# Substitutions in a minibinder against a bacterial MaoC-like protein

The target is a bacterial protein containing a MaoC-like domain. Its binding site combines an exposed strand edge, running from Arg84 to Phe90, with a largely hydrophobic helical surface.

Target sequence: MVRYFSDVEIGEEMGPLKRVVNRSDVVAFSNIWRNEESLAGPTFFTDSEEAQREGLPGVIVPGPMSMAFLAQLLTTWAEGGWVRKLDVVFRQTVPHDTPLQIVGIVTDKYEAEGEGCVECDLYLEKEDGDRLVGGQAILVLPFESERT

Starting binder: MREYPKRVSLDAEENNDKELAILEALAVAISSPDEEEIEEARRRITEVLKEEGMTFDEFERLFN

Folding the sequences together gives this model.
Amino acid sequence: MVRYFSDVEIGEEMGPLKRVVNRSDVVAFSNIWRNEESLAGPTFFTDSEEAQREGLPGVIVPGPMSMAFLAQLLTTWAEGGWVRKLDVVFRQTVPHDTPLQIVGIVTDKYEAEGEGCVECDLYLEKEDGDRLVGGQAILVLPFESERT
Amino acid sequence: MREYPKRVSLDAEENNDKELAILEALAVAISSPDEEEIEEARRRITEVLKEEGMTFDEFERLFN
């Protein structure tokens, strides 16, 4: 159902999206853009020996995968809208096999240049509240006058 | 080797519309139960990467 600018309240919560990422999920993610003739060697996202060479405590969730979860939260919430800006700070690596939640909260709404804009804070965190990734986004939502 | 905190800023009006498009397609591909949606998302990602002259490994490095 389309979310109109007028429907949004400051302090409104988004999510939670709940995720647990294992090795096969990371492999499936990596295969999205690969074809049968494209070979990928071990990466620090999927191979513990490679992670050790990079100085990491173990395999991690790829940054683009974490960003895709944040984008999914936004696009699921903002049906009929679009993401204008996504600013993210990776504070810690995101581990495999750990329950995560992706959440957001509306912090502001305003009209600018004929568009309905909504700002929000975002977090990717462990269930204990340990915030691994934080950020902000600006969304553009339709006006009710644009209903078709 | 990797330094934290690491900051990534994508703004559709400051020439990051392609990166945002890739992320939105990735969001579809990792969540969709529909193989046709996944395949369309793959095609879109490949198309955008080609337009940017970028491999996916190079795209991943923007975030890692």
């Amino acid at each position: 159902m389309v979310r109109y600018f007028s429907d949004v309240e400051i302090g409104e919560e988004m999510g939670p999206l709940k995720r647990v990422v294992n090795r096969s999920d990371v492999v499936a993610f990596s295969n999205i853009w690969r074809n049968e003739e494209s070979l990928a060697g071990p990466t620090f996202f999927t191979d513990s020996e490679e992670a050790q060479r990079e100085g990491l405590p173990g395999v991690i969730v790829p940054g683009p995968m974490s960003m895709a979860f944040l984008a999914q939260l936004l696009t699921t919430w903002a049906e009929g809208g679009w993401v204008r800006k996504l600013d993210v700070v990776f504070r810690q690596t995101v581990p495999h096999d750990t329950p995560l939640q992706i959440v957001g909260i509306v912090t502001d709404k305003y009209e600018a240049e004929g568009e309905g804009c909504v700002e929000c804070d975002l977090y990717l965190e462990k269930e204990d509240g340990d915030r691994l990734v934080g950020g902000q986004a600006i969304l553009v939502l339709p006006f009710e006058s644009e209903r078709t | 080797m990797r330094e934290y905190p690491k900051r990534v800023s994508l703004d559709a009006e400051e020439n990051n519309d392609k990166e945002l498009a890739i992320l939105e397609a990735l969001a579809v591909a990792i969540s969709s139960p529909d193989e046709e949606e996944i395949e369309e998302a793959r095609r879109r990602i490949t198309e955008v990467l080609k337009e940017e002259g970028m491999t996916f490994d190079e795209f991943e490095r923007l975030f890692n």

The 64-residue binder pairs its strand with that edge and lays its helices against target Phe29, Ile32, Trp33 and Pro64 through Thr75. All structures are computed, and each effect described reflects how a prediction scores the interface, with nothing measured. Substitutions always refer to the binder.

## Mutant 1: M1H, L20W, F63R

Binder Phe63 rests on target Gly63, Pro64 and Met67, while Met1 and Leu20 make only glancing contacts. The mutant is strongly disfavored by the calculation. Trp20 reaches target Ala71, Val83 and Leu86, and Arg63 loses Gly63. Placing a charge on this nonpolar patch may be costly, though the bulky tryptophan could contribute.

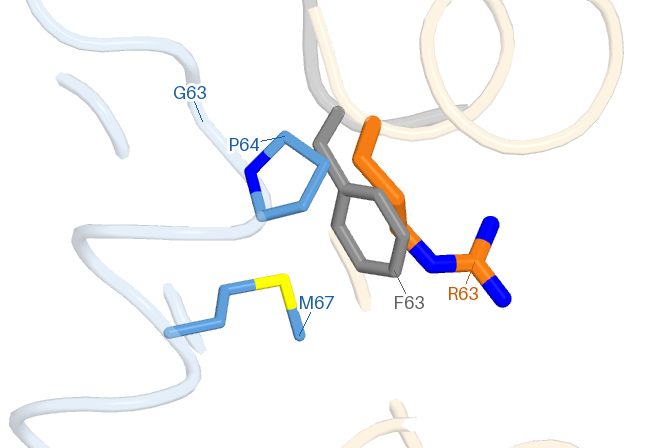
F63R beside target Gly63, Pro64 and Met67, with the old side chain gray, the new one orange and target residues blue. Each close-up shows one of several predicted models, with close polar atoms joined by dashes; the discussion ignores those that don't recur across predictions.

## Mutant 2: Y4F, E13D, I45S

Binder Tyr4 lies along target Phe90 through Thr93, Glu13 forms a salt bridge with target Arg84, and Ile45 grazes Ile32 and Trp33. The combination is predicted to be neutral, so the start remains the running best. Phe4 and Asp13 preserve the packing and the salt bridge, and Ser45 meets Trp33. The tyrosine hydroxyl appears dispensable.

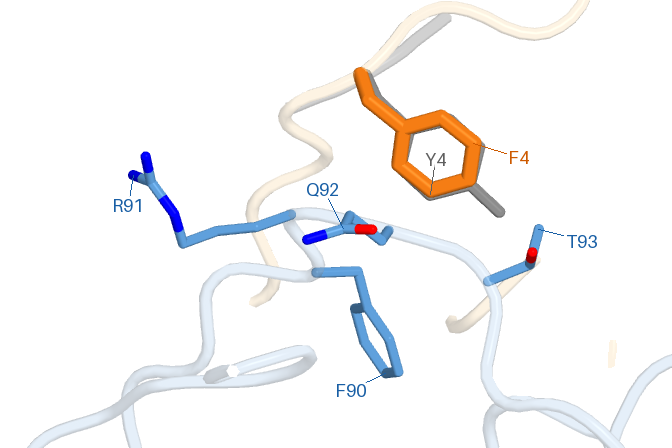
Y4F against target Phe90, Arg91, Gln92 and Thr93.

## Mutant 3: P5Q, V8T, L10F

Binder Val8 and Leu10 hydrogen-bond through their backbones to target Val88 and Leu86; Val8 also touches Phe90, which Pro5 skims. This mutant is inferior by the score. Both backbone bonds survive and Phe10 reaches target Met67, but Thr8 and binder Tyr4 lose Phe90. Poorer cover of that ring is a plausible cause.

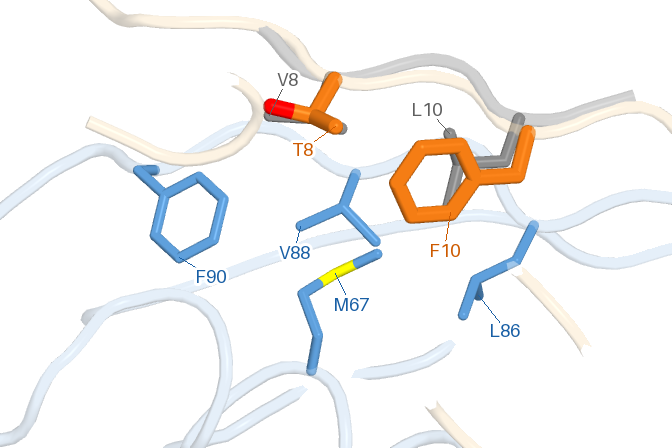
V8T and L10F with target Met67, Leu86, Val88 and Phe90.

## Mutant 4: M1L, R42K, E60D

Binder Arg42 lies against target Ile32 and hydrogen-bonds to its backbone, Glu60 contacts target Pro64, and Met1 is peripheral. The score is essentially unchanged. Lys42 gives up the hydrogen bond but keeps the packing, and Asp60 stays on Pro64, suggesting that the bond matters little.

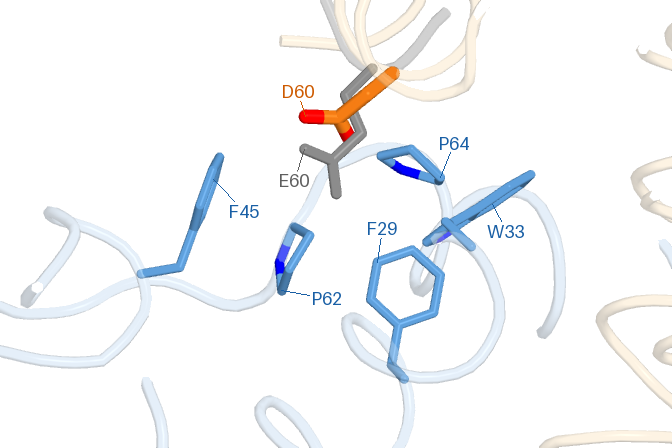
E60D among target Phe29, Trp33, Phe45, Pro62 and Pro64.

## Mutant 5: D11S, L23W, L26M

Binder Asp11 touches target Lys85, Leu23 touches Met67, and Leu26 sits on Phe29 and Ile32. The calculation disfavors the set. Trp23 adds target Ala71, but Met26 trades its partners for Trp33, and binder Glu13 loses its salt bridge. Either loss could outweigh the added contact.

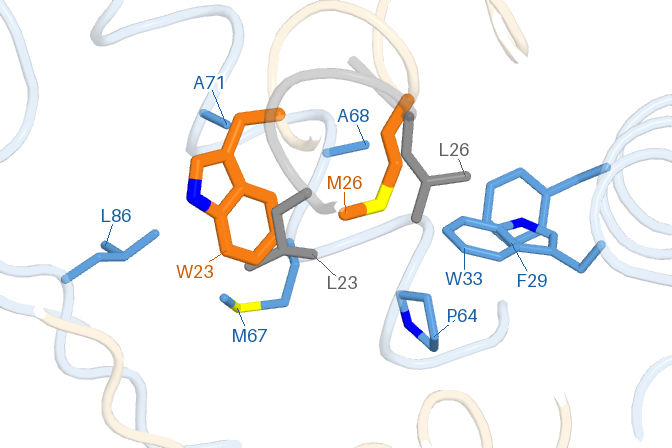
L23W and L26M near target Phe29, Trp33, Met67 and Ala71.

## Mutant 6: D11S, L26F, E60H

The outgoing Asp11, Leu26 and Glu60 contact target Lys85, the Phe29–Ile32 pair and Pro64, respectively. Replacing them is predicted to be highly deleterious. Phe26 keeps both partners and adds target Trp33, but Ser11 and His60 make only faint contact, and the Arg84 salt bridge disappears again. More aromatic surface does not rescue this combination.

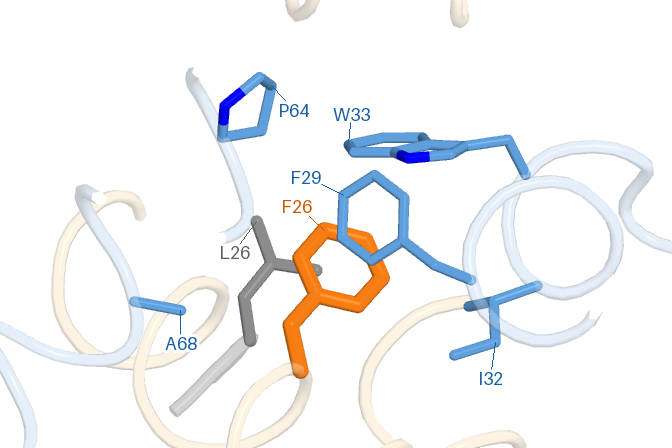
L26F facing target Phe29, Ile32 and Trp33.

## Mutant 7: P5S, E24A, F56P

Binder Pro5 brushes the target strand, Glu24 meets target Thr75, and Phe56 leans on Trp33. The result is inferior to the running best by the score. Ala24 has no stable partner, while Pro56 touches target Trp33 and Arg34. Losing an aromatic ring and putting proline in a helix may both hurt.

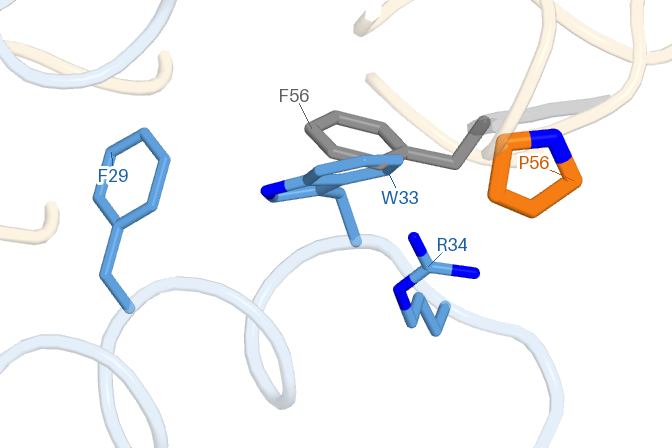
F56P beside target Phe29, Trp33 and Arg34.

## Mutant 8: V8M, D11W, E60L

Binder Val8 covers target Phe90, Asp11 adjoins Lys85, and Glu60 rests on Pro64. This trio is heavily disfavored by the calculation. Met8 adds target Met67 and Leu60 adds Phe29, yet the Arg84 salt bridge is gone. Larger hydrophobic groups may disturb the strand's fit, although no substitution is isolated.

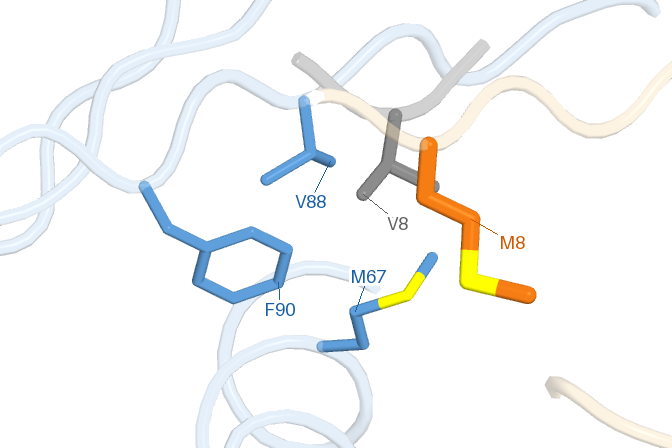
V8M with target Met67, Val88 and Phe90.

## Mutant 9: D11W, D57T, F59W

Besides Asp11 on target Lys85, this changes Asp57 and Phe59, which graze target Arg34 and Pro64. The predicted effect is deleterious. Trp11 spreads over target Arg84, Lys85 and Ile138, Trp59 settles on Pro64, and Thr57 disengages. Every replacement of Asp11 so far coincides with loss of the Glu13 salt bridge, so the aspartate may help organize this acidic stretch.

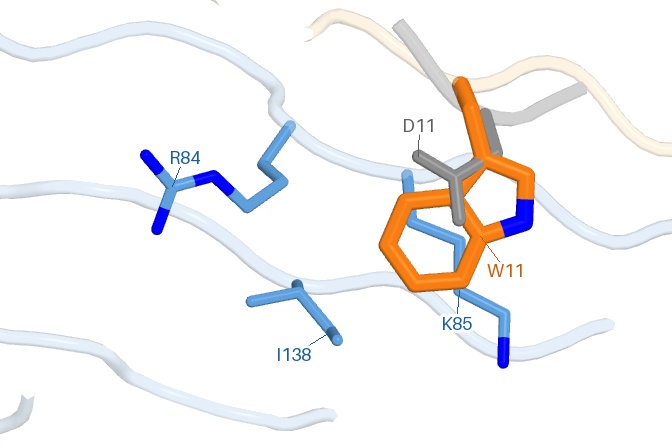
D11W against target Arg84, Lys85 and Ile138.

## Mutant 10: P5Q, R7L, I30M

Binder Arg7 lies across target Val89, with Pro5 lightly touching nearby, and Ile30 contacts target Phe29, Ala68 and Phe69. By the score, the mutant is inferior. Leu7 retains Val89, and Met30 keeps its partners while adding Met65. The contacts offer no clear explanation.

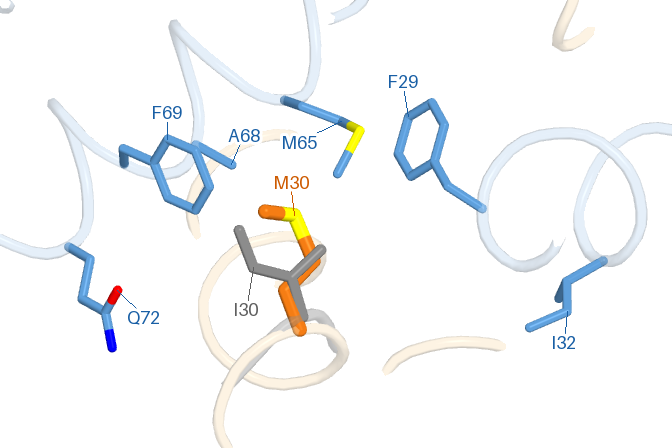
I30M among target Phe29, Met65, Ala68 and Phe69.

## Mutant 11: E24L, R42K, E60D

Binder Glu24, Arg42 and Glu60 contact target Thr75, Ile32 and Pro64, respectively. The calculation finds little difference. Leu24 only skims the target, Lys42 stays on Ile32, and Asp60 shifts to target Phe45. Conservative changes at 42 and 60 again seem tolerated.

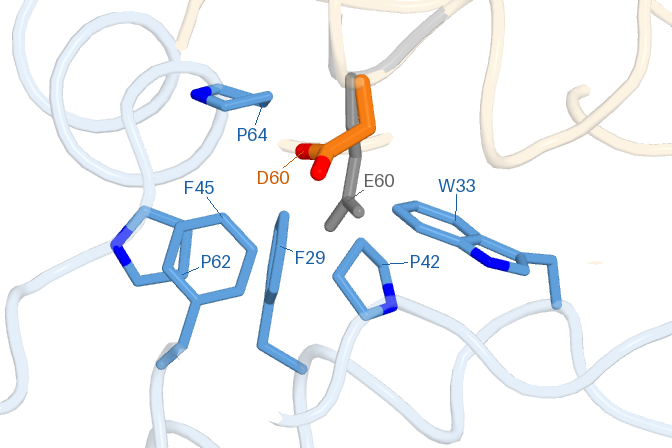
E60D near target Phe45, Pro62 and Pro64.

## Mutant 12: R7P, L23I, A27V

Binder Arg7 contacts target Val89, Leu23 meets Met67, and Ala27 sits against Ala71 and Gln72. These substitutions are predicted to be deleterious. Val27 keeps its partners, but Ile23 leaves Met67, Pro7 leaves Val89, and binder Lys6 loses its backbone bond to target Phe90. Proline probably distorts the strand pairing.

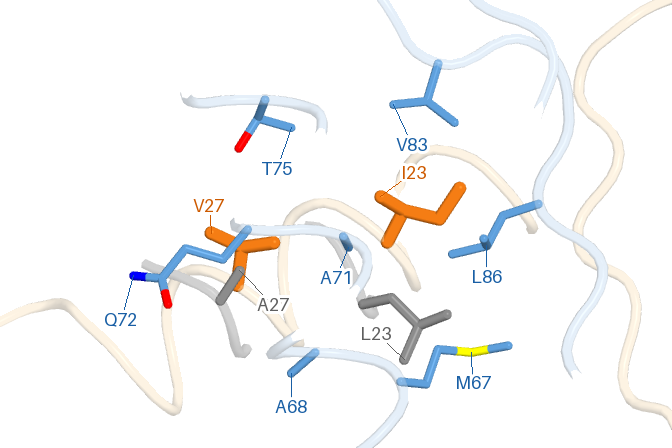
A27V and L23I near target Met67, Ala71, Gln72 and Val83.

## Mutant 13: R7K, L26H, N64Q

Binder Arg7 touches target Val89, and Leu26 touches Phe29 and Ile32; Asn64 meets target Phe45 and hydrogen-bonds to the Gly63 backbone. The mutant is disfavored by the calculation. Lys7 holds its contact, His26 adds target Trp33, and Gln64 detaches. The lost terminal anchor and a polar ring among hydrophobic residues are both possible causes.

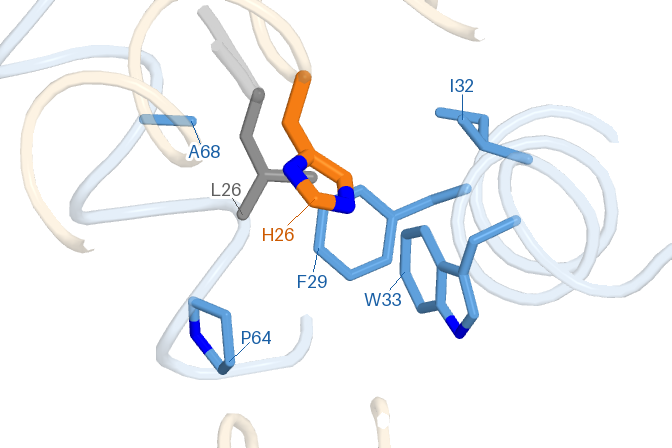
L26H facing target Phe29, Ile32 and Trp33.

## Mutant 14: A21E, I30L, V48L

Binder Ile30 sits on target Phe29, Ala68 and Phe69, whereas Ala21 and Val48 have no lasting target contact. This mutant is superior by the score and becomes the running best. Leu30 contacts target Phe29, Ile32 and Met65, and binder Leu26 gains Pro64 and Ala68. Leucine's shape may seat the helix better, though Glu21 and Leu48, still off the interface, could act through the binder's fold.

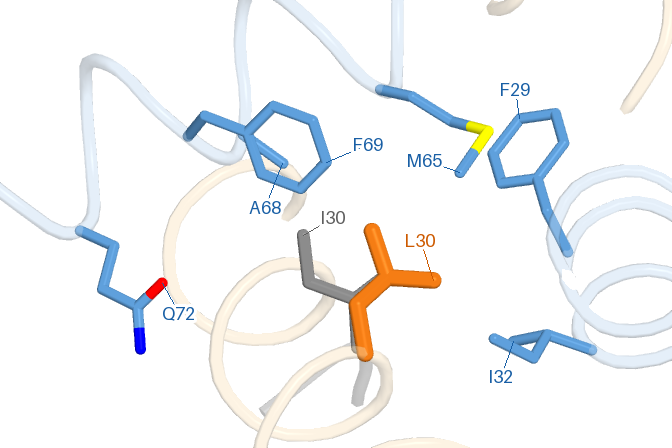
I30L among target Phe29, Ile32, Met65, Ala68 and Phe69.

## Mutant 15: V8Q, L26V, R42H

In the running best, Val8 covers target Phe90, Leu26 spans Phe29, Trp33, Pro64 and Ala68, and Arg42 touches Ile32 while bonding to the Asn31 backbone. The calculation sharply disfavors the changes. Gln8 exchanges Phe90 for Met67, Val26 loses Pro64, and His42 loses the hydrogen bond. Poorer hydrophobic fit at 8 and 26 is a reasonable inference.

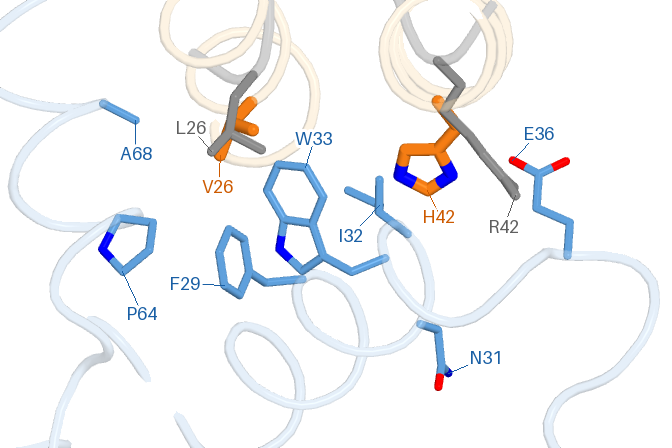
L26V and R42H near target Phe29, Asn31, Ile32, Trp33 and Pro64.

## Mutant 16: L23I, A25L, R42I

Binder Leu23 contacts target Met67, Arg42 engages Asn31 and Ile32, and Ala25 has no steady partner. The set is predicted to be beneficial, and all three are carried forward. Ile23 covers target Pro64 and Met67, Ile42 lies on Ile32 and Trp33, and Leu25 stays off the interface. Nonpolar packing may serve position 42 better than a hydrogen bond. L23I also appeared in the disfavored mutant 12, so its own contribution is uncertain.

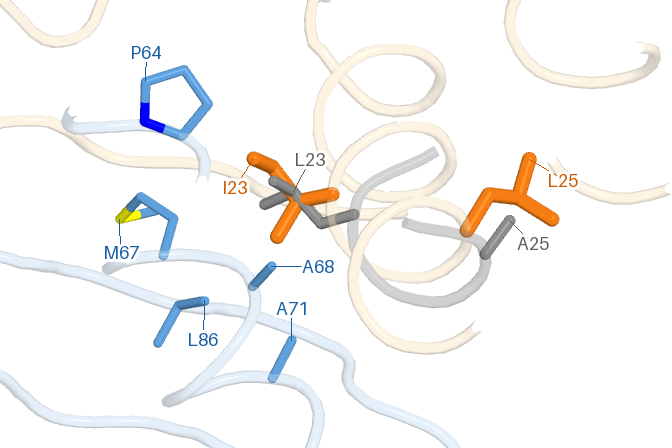
L23I and A25L with target Pro64, Met67, Ala68, Ala71 and Leu86.

## Mutant 17: R2I, A12L, F56Y

Binder Arg2 touches target Phe44, Ala12 contacts Arg84 and bonds to its backbone, and Phe56 rests on Phe29 and Trp33. The outcome is inferior by the score. All these contacts persist, and Leu12 adds target Trp82, so they do not account for the decline.

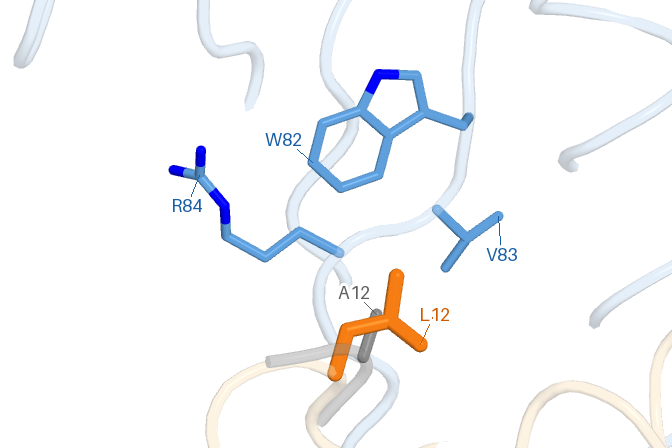
A12L beside target Trp82, Val83 and Arg84.

## Mutant 18: R2L, A29V, T46K

Binder Arg2 lies on target Phe44, Thr46 grazes Trp33, and Ala29 makes no consistent contact. The calculation favors this mutant, which becomes the running best. Leu2 bridges target Phe44 and Leu56, Lys46 lies against Trp33, and Val29 skims Ile32. The gain may come from fuller cover of these nonpolar patches, since lysine's aliphatic stem suits an indole ring.

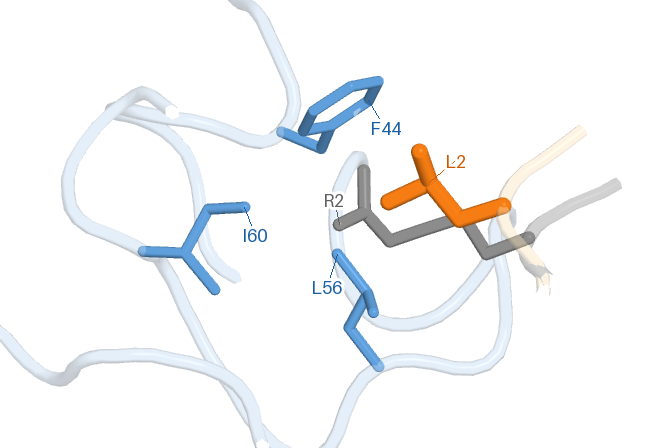
R2L with target Phe44, Leu56 and Ile60.

## Mutant 19: D11G, E13P, L26K

Binder Asp11 touches target Lys85, Glu13 pairs with Arg84, and Leu26 sits on Phe29 and Trp33. The prediction is strongly deleterious. Gly11 has only marginal contact, Pro13 cannot form the salt bridge, and Lys26 brings a charge to the aromatic pair. Lost electrostatic pairing and poorer hydrophobic fit probably both contribute.

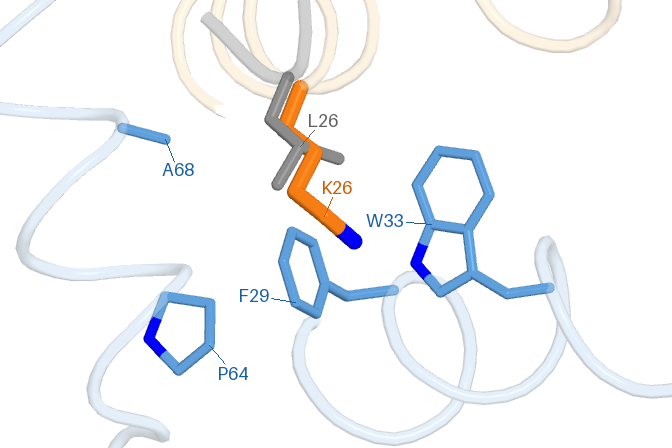
L26K near target Phe29, Trp33, Pro64 and Ala68.

## What the target wants from a binder

The overall best is mutant 18, which carries R2L, A21E, L23I, A25L, A29V, I30L, R42I, T46K and V48L. It is far superior to the start by the score, and its interface is predicted with confidence.

Final binder: MLEYPKRVSLDAEENNDKELEIIELLAVVLSSPDEEEIEEAIRRIKELLKEEGMTFDEFERLFN

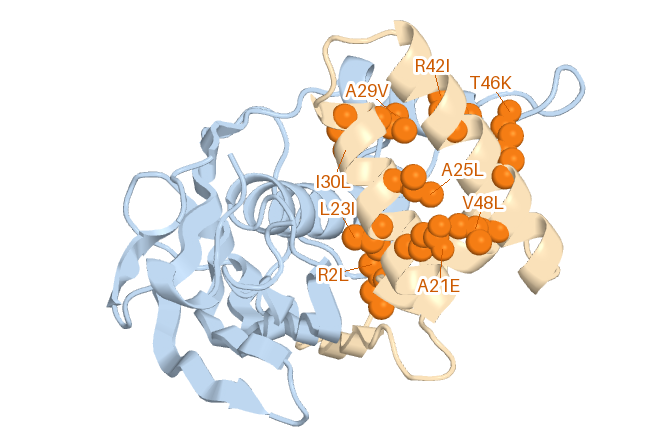
The final complex, with the target pale blue, the binder pale orange and side chains that differ from the start as orange spheres.

The predictions favor an intact strand pairing, with binder residues 6, 8, 10 and 12 bonded to the backbones of target Phe90, Val88, Leu86 and Arg84. Around it, they favor an aromatic ring at 4, valine at 8, and acidic residues at 11 and 13 facing target Lys85 and Arg84.

On the helical surface, the preference is for medium aliphatic side chains: Ile23 on target Pro64 and Met67, Leu26 on Phe29 and Trp33, Leu30 on Phe29, Met65 and Phe69, and Ile42 on Ile32 and Trp33. Binder Phe56, Phe63 and Asn64 complete this face, while Leu2 covers target Phe44 and Leu56.

Every mutant replacing binder Val8, Asp11 or Leu26 is disfavored, as are those that introduce proline, put a charge at 63 or remove the acid at 60. Because substitutions come in groups, these are patterns rather than isolated effects, but they suggest that extra bulk is no substitute for fit.